Client: The target is 1-(5-phosphoribosyl)-5-((5-phosphoribosylamino)methylideneamino)imidazole-4-carboxamide isomerase, from Pseudomonadota.

Target sequence: MKNTAPTKVHLHKKSKILNIAFAHKSYQLPAEFLRVHSPSAEAQGYDQVVLVTGKMDVGIKELELSGNYGIRITFDDGHDTGIFTWNYLADLGENQKALWDTYLKKLEEENQSRDPHTQPLFFTPQSP

Starting nanobody: EVQLVESGGGLVQAGGSLRLSCVASGITDTDNLMAWYRQPPGNERDWVATILDGLTDYADSVKGRFTVSRDNAKNTLYLQMNSLEPEDTATYYCWDALNKIWGQGTLVTVSS

In silico complex, binder last:
């Protein structure tokens, strides 16, 4: 785990981008991307992935180190329970395009939106 | 080539304070993730504190007593250790995540 520690972390609040550099590569991770992939309590059904919606306007409020292995990200929607390990951040960066495309496809399949102000409320039972 | 040299260790009575220094020679970006670890006699090396871009975190056992800081102009990492306890006795090492190097360590002995 120590082998993947970053060399720099820079938060761009206005553009809502987390810039993270490792020895071999750097990534620019949008706040919404991080928010919808947060390893948080919203994924408490660890046998199932919870689809997070309505977060297109979310930004990052602050970063806190968690030991020597990652960061806690506090989002401006109040979500602060996710600890992003350095390995996870690197995985997110390396697979950013594919993960984002998968997320968008899942939203469409479940008739959901990134837009926090659009509420296409269909009474669809949520069952595992 | 980057080298890390710790200093400031010594013998101190319980309740006392010490400030450790870690000087980096050979030019590196001073914004690297750097950390302090300690190795108590006969035990494994344990994490103590981390600093990255001004963000800090601490092991629970030292939180509130130890403070990590950095002087970028001097390429120096500090560990201010207050309210020392005998369990803090260890060799203290600094670590540079970019270069993946350790210092040689500085011994801290806290007497009862």
């Amino acid at each position: 785990m120590k082998n993947t520690a970053p060399t720099k972390v820079h938060l761009h609040k206005k553009s809502k981008i987390l810039n993270i550099a490792f020895a071999h590569k750097s990534y620019q991770l949008p706040a919404e991307f991080l928010r919808v992939h947060s390893p948080s309590a919203e994924a408490q059904g660890y046998d199932q992935v919870v689809l997070v919606t309505g977060k297109m306007d979310v930004g990052i409020k602050e970063l806190e180190l968690s030991g020597n292995y990652g960061i806690r990200i506090t989002f401006d929607d109040g979500h602060d329970t996710g600890i992003f390990t350095w390995n996870y951040l690197a995985d997110l960066g390396e697979n950013q395009k594919a993960l984002w495309d998968t997320y968008l496809k899942k939203l469409e399949e479940e008739n959901q939106s990134r837009d926090p102000h659009t509420q296409p409320l269909f009474f669809t039972p949520q069952s595992p | 080539e980057v080298q890390l040299v710790e200093s400031g260790g010594g013998l101190v009575q319980a309740g006392g304070s010490l400030r450790l220094s870690c000087v980096a020679s050979g030019i590196t970006d001073t914004d690297n993730l750097m950390a302090w670890y300690r190795q108590p006699p006969g035990n494994e090396r344990d994490w103590v504190a981390t600093i990255l871009d001004g963000l800090t975190d601490y092991a629970d056992s030292v939180k509130g007593r130890f403070t990590v800081s950095r002087d970028n102009a001097k390429n120096t990492l500090y560990l201010q250790m207050n309210s020392l306890e005998p369990e803090d006795t260890a060799t203290y090492y600094c670590w540079d995540a970019l270069n993946k190097i350790w210092g040689q360590g500085t011994l801290v002995t806290v007497s009862s």

Consultant: Every structure and binding outcome here comes from prediction, and none from measurement.

Client: The first mutant is L52P/T56R, in the binder's CDR2. What happens?

Consultant: The starting design has no reliable placement on the target, so L52 and T56 have no known partners. Computed binding goes down. The mutant cannot be placed either, and the effect of the rigid proline cannot be separated from that of the added positive charge.

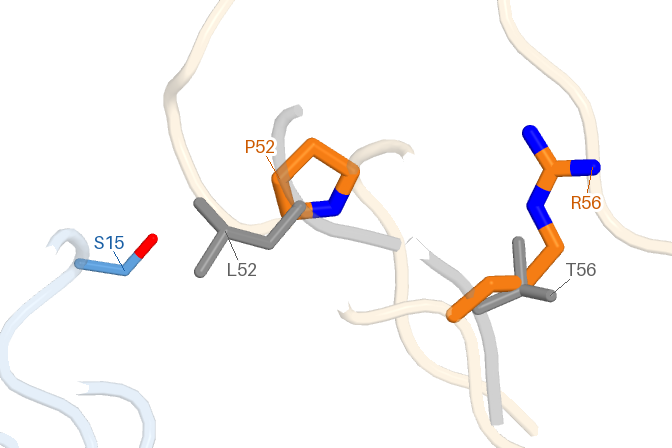
L52P/T56R near target S15, with the old binder laid onto the new pose, old side chains in gray, new ones in orange and target residues in blue. In every panel, a dashed line is a polar contact in that particular model; the description keeps to bonds found in a majority of the models.

Client: What about T50N, also in CDR2?

Consultant: No contacts can be assigned to the threonine. With asparagine, computed binding falls below the start, which remains the running best. The pose is still uncertain, so contacts offer no explanation.

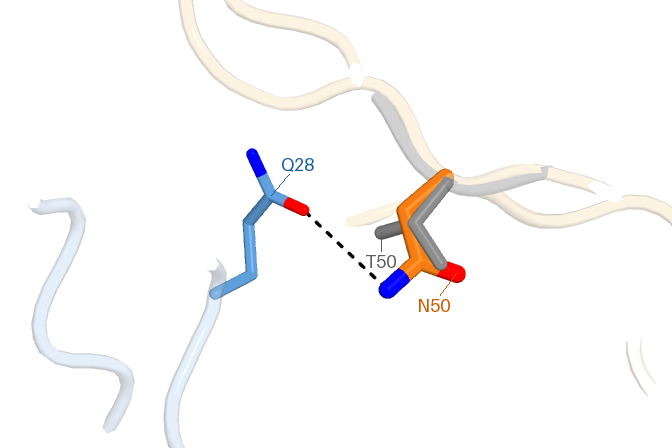
T50N near target Q28, with the old binder laid onto the new pose.

Client: And L52G?

Consultant: This CDR2 leucine's partners are still unknown, and computed binding drops when it becomes glycine. No dependable pose emerges. Glycine removes a hydrophobic side chain and loosens the backbone, and either could be the cost.

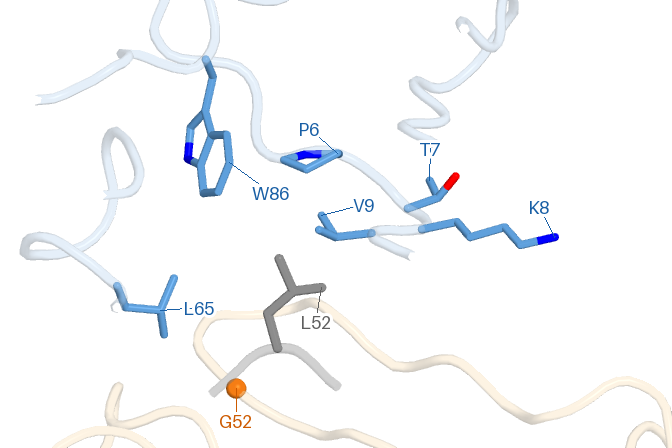
L52G with target P6, T7, K8, V9, L65 and W86.

Client: How does L33E fare, in CDR1?

Consultant: What L33 touches in the starting design is unclear. The edit sends computed binding down. The placement stays unresolved, though one possibility is that a charge is unwelcome where a hydrophobic residue stood.

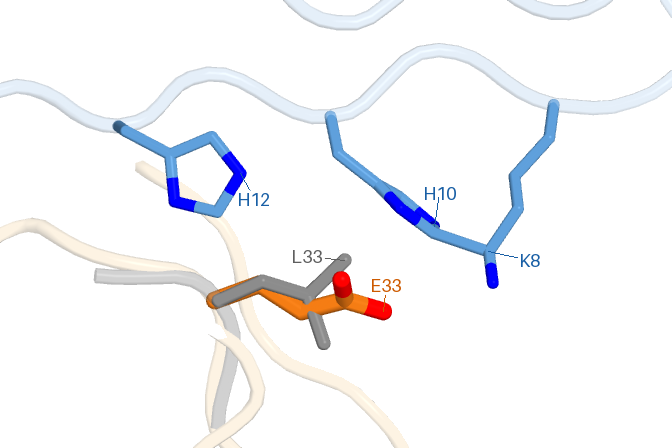
L33E near target K8, H10 and H12, with the old binder laid onto the new pose.

Client: What does L55P do in CDR2?

Consultant: L55 has no established partner, and computed binding declines with proline there. Proline restricts the backbone and removes its amide hydrogen, which might distort the loop, but there is no trustworthy pose to check that against.

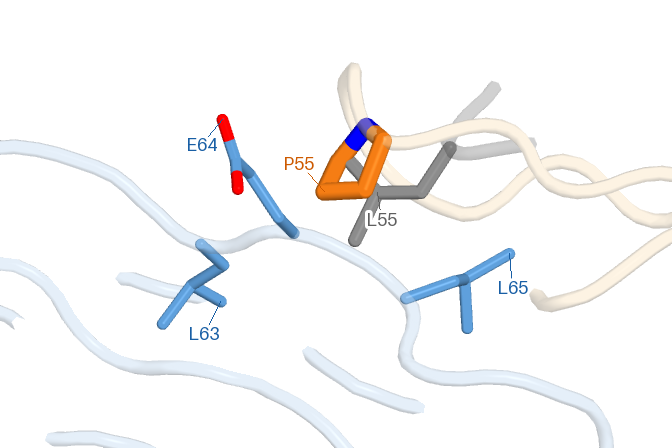
L55P beside target L63, E64 and L65.

Client: And D57V, further along that loop?

Consultant: The aspartate's contacts are likewise undefined. Computed binding is lower than for the start. Valine gives up both charge and side-chain hydrogen bonding, but with the mutant also unplaced, I cannot say whether either matters.

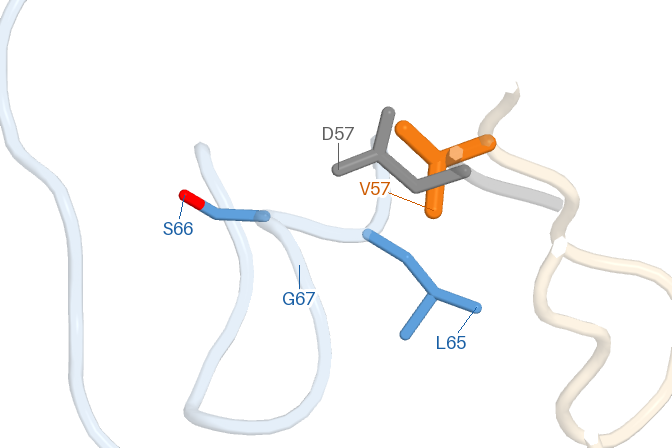
D57V beside target L65, S66 and G67.

Client: What about L33I/L55I, spanning CDR1 and CDR2?

Consultant: Neither leucine has contacts I can rely on. Together the edits take computed binding down, and the pose remains unsettled. Isoleucine is similarly hydrophobic but branches closer to the backbone, so shape may matter at one or both positions.

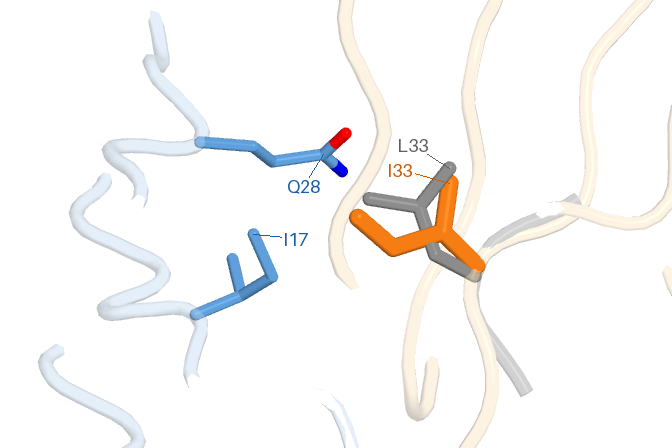
L33I near target I17 and Q28, with the old binder laid onto the new pose.

Client: What happens with N32H, in CDR1?

Consultant: The asparagine has no identifiable partner. Computed binding goes up sharply, and this mutant becomes the running best. The binder now has a credible pose, with its H32 against T7 in a target strand. The flat imidazole ring plausibly offers a broader packing surface than the amide did, helping to settle the loop on the target.

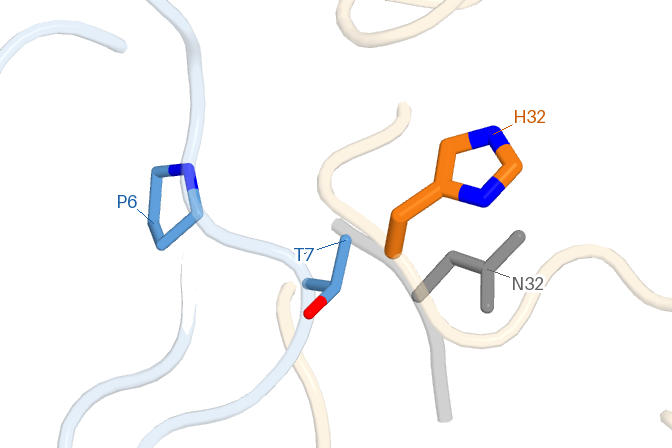
N32H beside target P6 and T7.

Client: With N32H carried forward, what does L55F do?

Consultant: In the running best, binder L55 rests against target L63 and L65, two hydrophobic strand residues. Computed binding falls steeply with phenylalanine, and the defined pose is lost. Being hydrophobic is apparently not enough: the larger, rigid ring may not fit where leucine does.

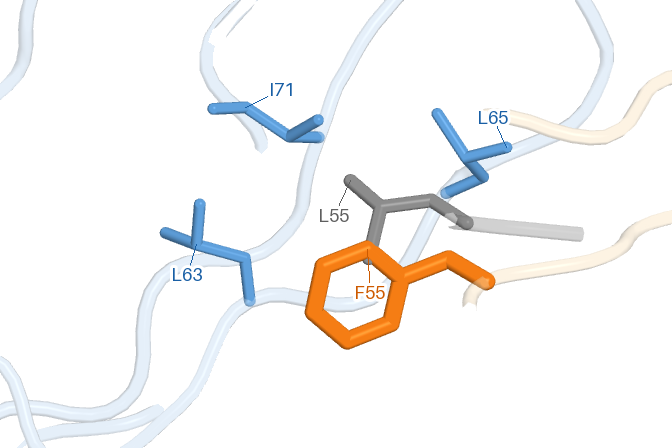
L55F with target L63, L65 and I71.

Client: How about D57M/L98Y?

Consultant: Binder D57 lies against target L65 and hydrogen-bonds to the backbone of target G67, while L98, in CDR3, touches target T7. Computed binding goes far down, and the mutant has no reliable placement. Methionine would be a poor substitute in that hydrogen bond, and tyrosine adds bulk, so either edit could be responsible.

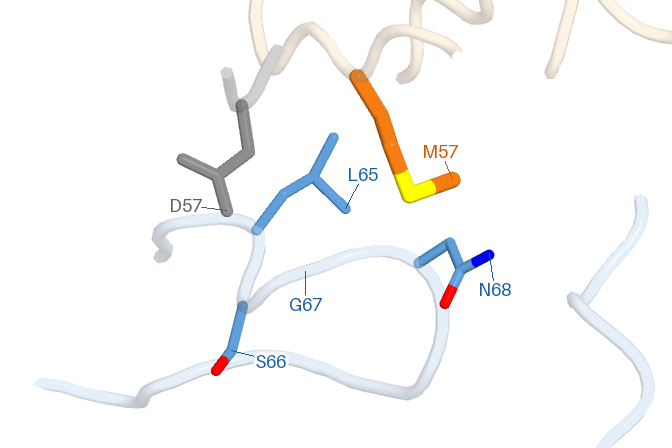
D57M with target L65, S66, G67 and N68.

Client: And T50S/D53S, both in CDR2?

Consultant: Binder T50 touches target L65, G67 and N68 and hydrogen-bonds to the G67 backbone. Binder D53 leans on target K8 and hydrogen-bonds to the backbone of target V9. Computed binding rises, so both edits join N32H in the running best.

Each serine keeps its predecessor's hydrogen bond. S50 sheds the threonine's packing, and S53 packs against target V9 instead of K8. Elsewhere, binder H32 gains a backbone-to-backbone hydrogen bond with target T7, while binder L55 loses touch with target L65. Smaller polar residues may let the loops seat better, though neither edit can be credited alone.

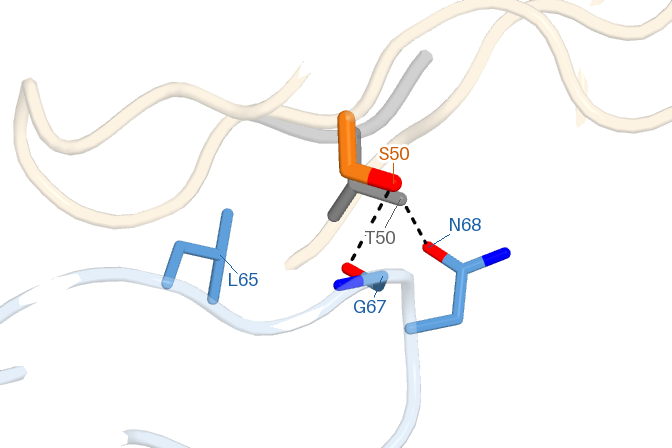
T50S with target L65, G67 and N68.

Client: On that background, what does D57K/L98Y do?

Consultant: Beforehand, binder D57 still meets target L65 and the G67 backbone, and binder L98 meets target T7. The result is a large drop in computed binding.

K57 keeps the L65 contact and forms a salt bridge with target E64, Y98 touches target T7 and A23, and binder L55 regains target L65. However, the hydrogen bonds from binder positions 50 and 57 to target G67 vanish, along with framework W47's packing there and the backbone bond between binder L33 and target P6. The longer side chains, singly or together, may shift the binder off anchors that are worth more than the new contacts.

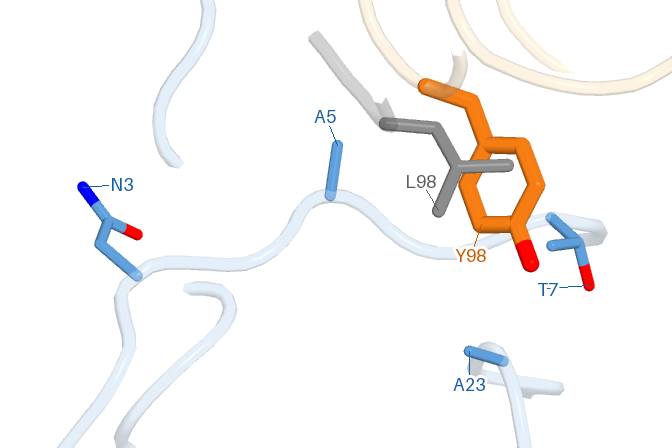
L98Y with target N3, A5, T7 and A23.

Client: What about L55F/D57Y?

Consultant: In the running best, binder L55 touches target L63, and D57 has its contacts with target L65 and G67. Computed binding plunges, and no convincing pose remains. L55F alone was already damaging on the earlier background, so the tyrosine's share is unknown, although it could crowd the site or disrupt the bond to G67.

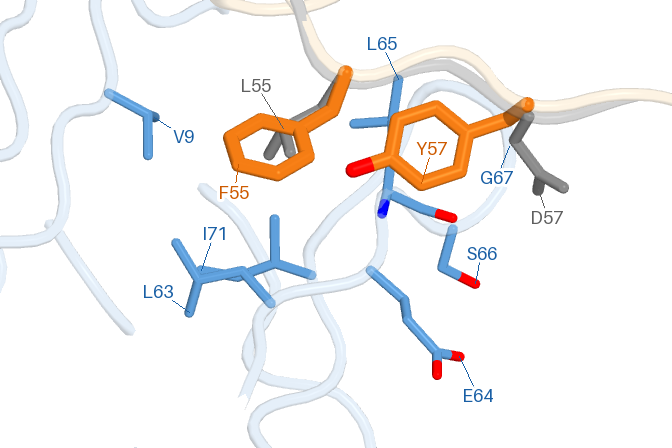
L55F/D57Y with target V9, L63, E64, L65, S66, G67 and I71, the mutant laid onto the earlier design's pose.

Client: How does L98P fare?

Consultant: The CDR3 leucine packs against target T7. With proline, computed binding goes up, and the edit is carried forward in the running best. P98 touches target A5 as well as T7. Binder D31 and L52 also pick up target K8, and binder W47 reaches target N68. The compact ring may suit this stretch near the target's N terminus, while stiffening CDR3 in a shape that lets its neighbours close in.

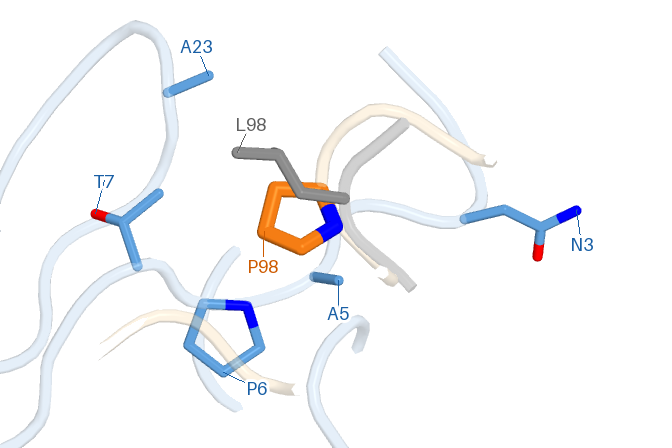
L98P with target N3, A5, P6, T7 and A23.

Client: And G54D, in CDR2?

Consultant: G54 makes no consistent contact with the target. Computed binding stays about level, so the running best keeps glycine. The aspartate finds no steady partner either, which probably explains the tolerance. Binder W47 loses its contact with target N68 at no evident cost.

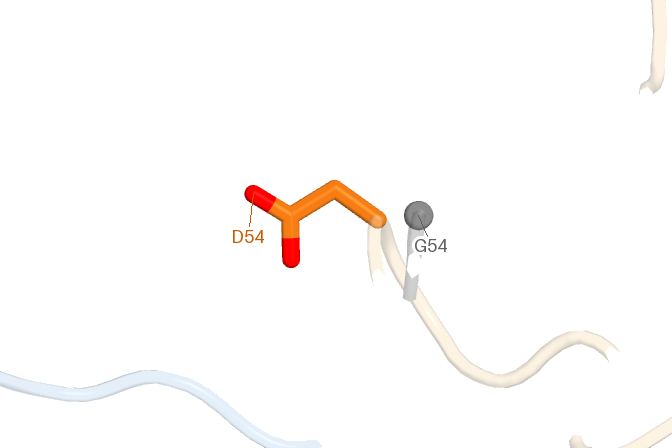
G54D, with no target residue near enough to be drawn.

Client: What happens with P98Q?

Consultant: Binder P98 sits against target A5 and T7. Replacing it brings computed binding down heavily. Q98 retains only T7. Binder L33 gains target A5 but stops packing against P6, and the contacts of binder W47 with target N68 and binder L52 with target K8 disappear. Those last two arrived with proline, which supports the idea that its ring organizes the wider interface in a way flexible glutamine cannot.

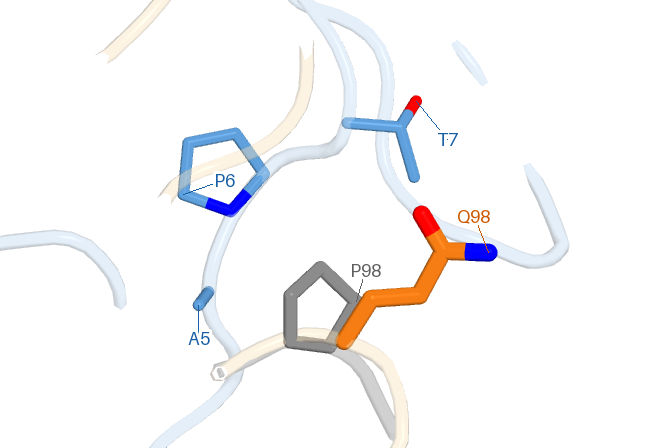
P98Q with target A5, P6 and T7.

Client: And T30G/G54D?

Consultant: Neither T30 in CDR1 nor G54 in CDR2 steadily touches the target. Computed binding is essentially unchanged, and the running best stands. The new residues also lack lasting contacts. Binder D31 gains a salt bridge with target K8 without apparent benefit, perhaps because water competes for those charges.

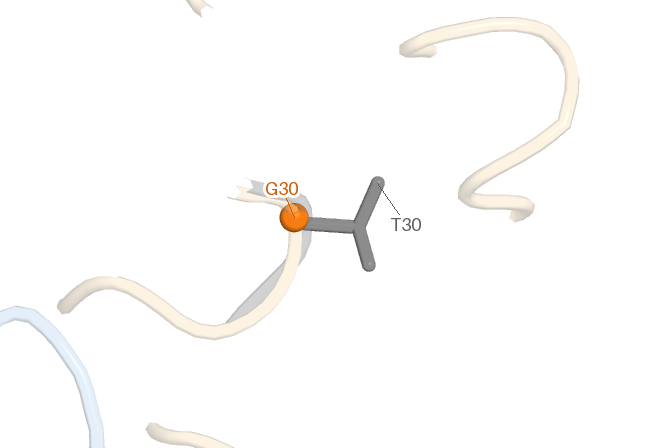
T30G, with no target residue near enough to be drawn.

Client: Which design is best overall?

Consultant: The one carrying N32H/T50S/D53S/L98P, which has a confidently predicted interface and computed binding far above the start.

Its sequence is: EVQLVESGGGLVQAGGSLRLSCVASGITDTDHLMAWYRQPPGNERDWVASILSGLTDYADSVKGRFTVSRDNAKNTLYLQMNSLEPEDTATYYCWDAPNKIWGQGTLVTVSS

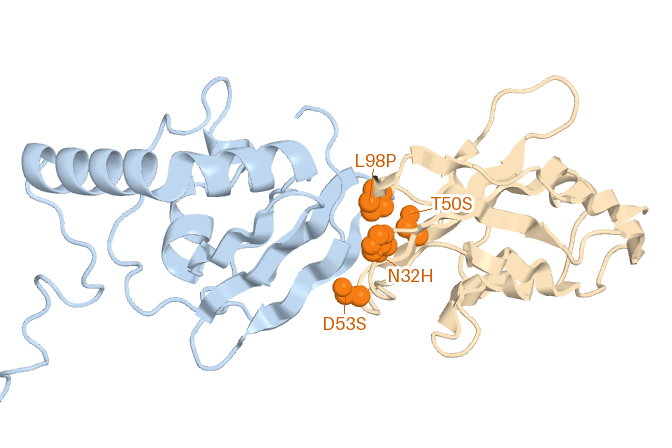
The whole final complex, with the target in pale blue, the binder in pale orange and side chains that differ from the start as orange spheres.

Client: What does this target want from a binder?

Consultant: The predictions favor gripping two target segments, A5 to V9 and L63 to N68, through hydrogen bonds to their backbone supported by hydrophobic packing.

On the first, binder H32 and L33 pair backbone to backbone with target T7 and P6, binder S53 bonds to target V9, and binder D31 rests on target K8. Histidine at 32 and proline at 98 have the clearest support, since each raises computed binding as a single edit.

On the second, the favored arrangement has short polar side chains, binder S50 and D57, bonding to the backbone of target G67. The serines at 50 and 53 are supported only as a pair. From the binder's framework, Y37 hydrogen-bonds to target N68, and W47 covers target G67 and N68. Leucine is favored at binder positions 33 and 52, which both reach target W86, and at 55, against target L63.

The predictions argue against glutamate at binder position 33, asparagine at 50, glycine at 52, proline or phenylalanine at 55, and glutamine at 98. Every mutant replacing D57 also loses computed binding, although only valine appears alone. Positions 30 and 54 tolerate the edits tried. Above all, the predictions favor preserving the backbone hydrogen bonds over adding bulk or salt bridges.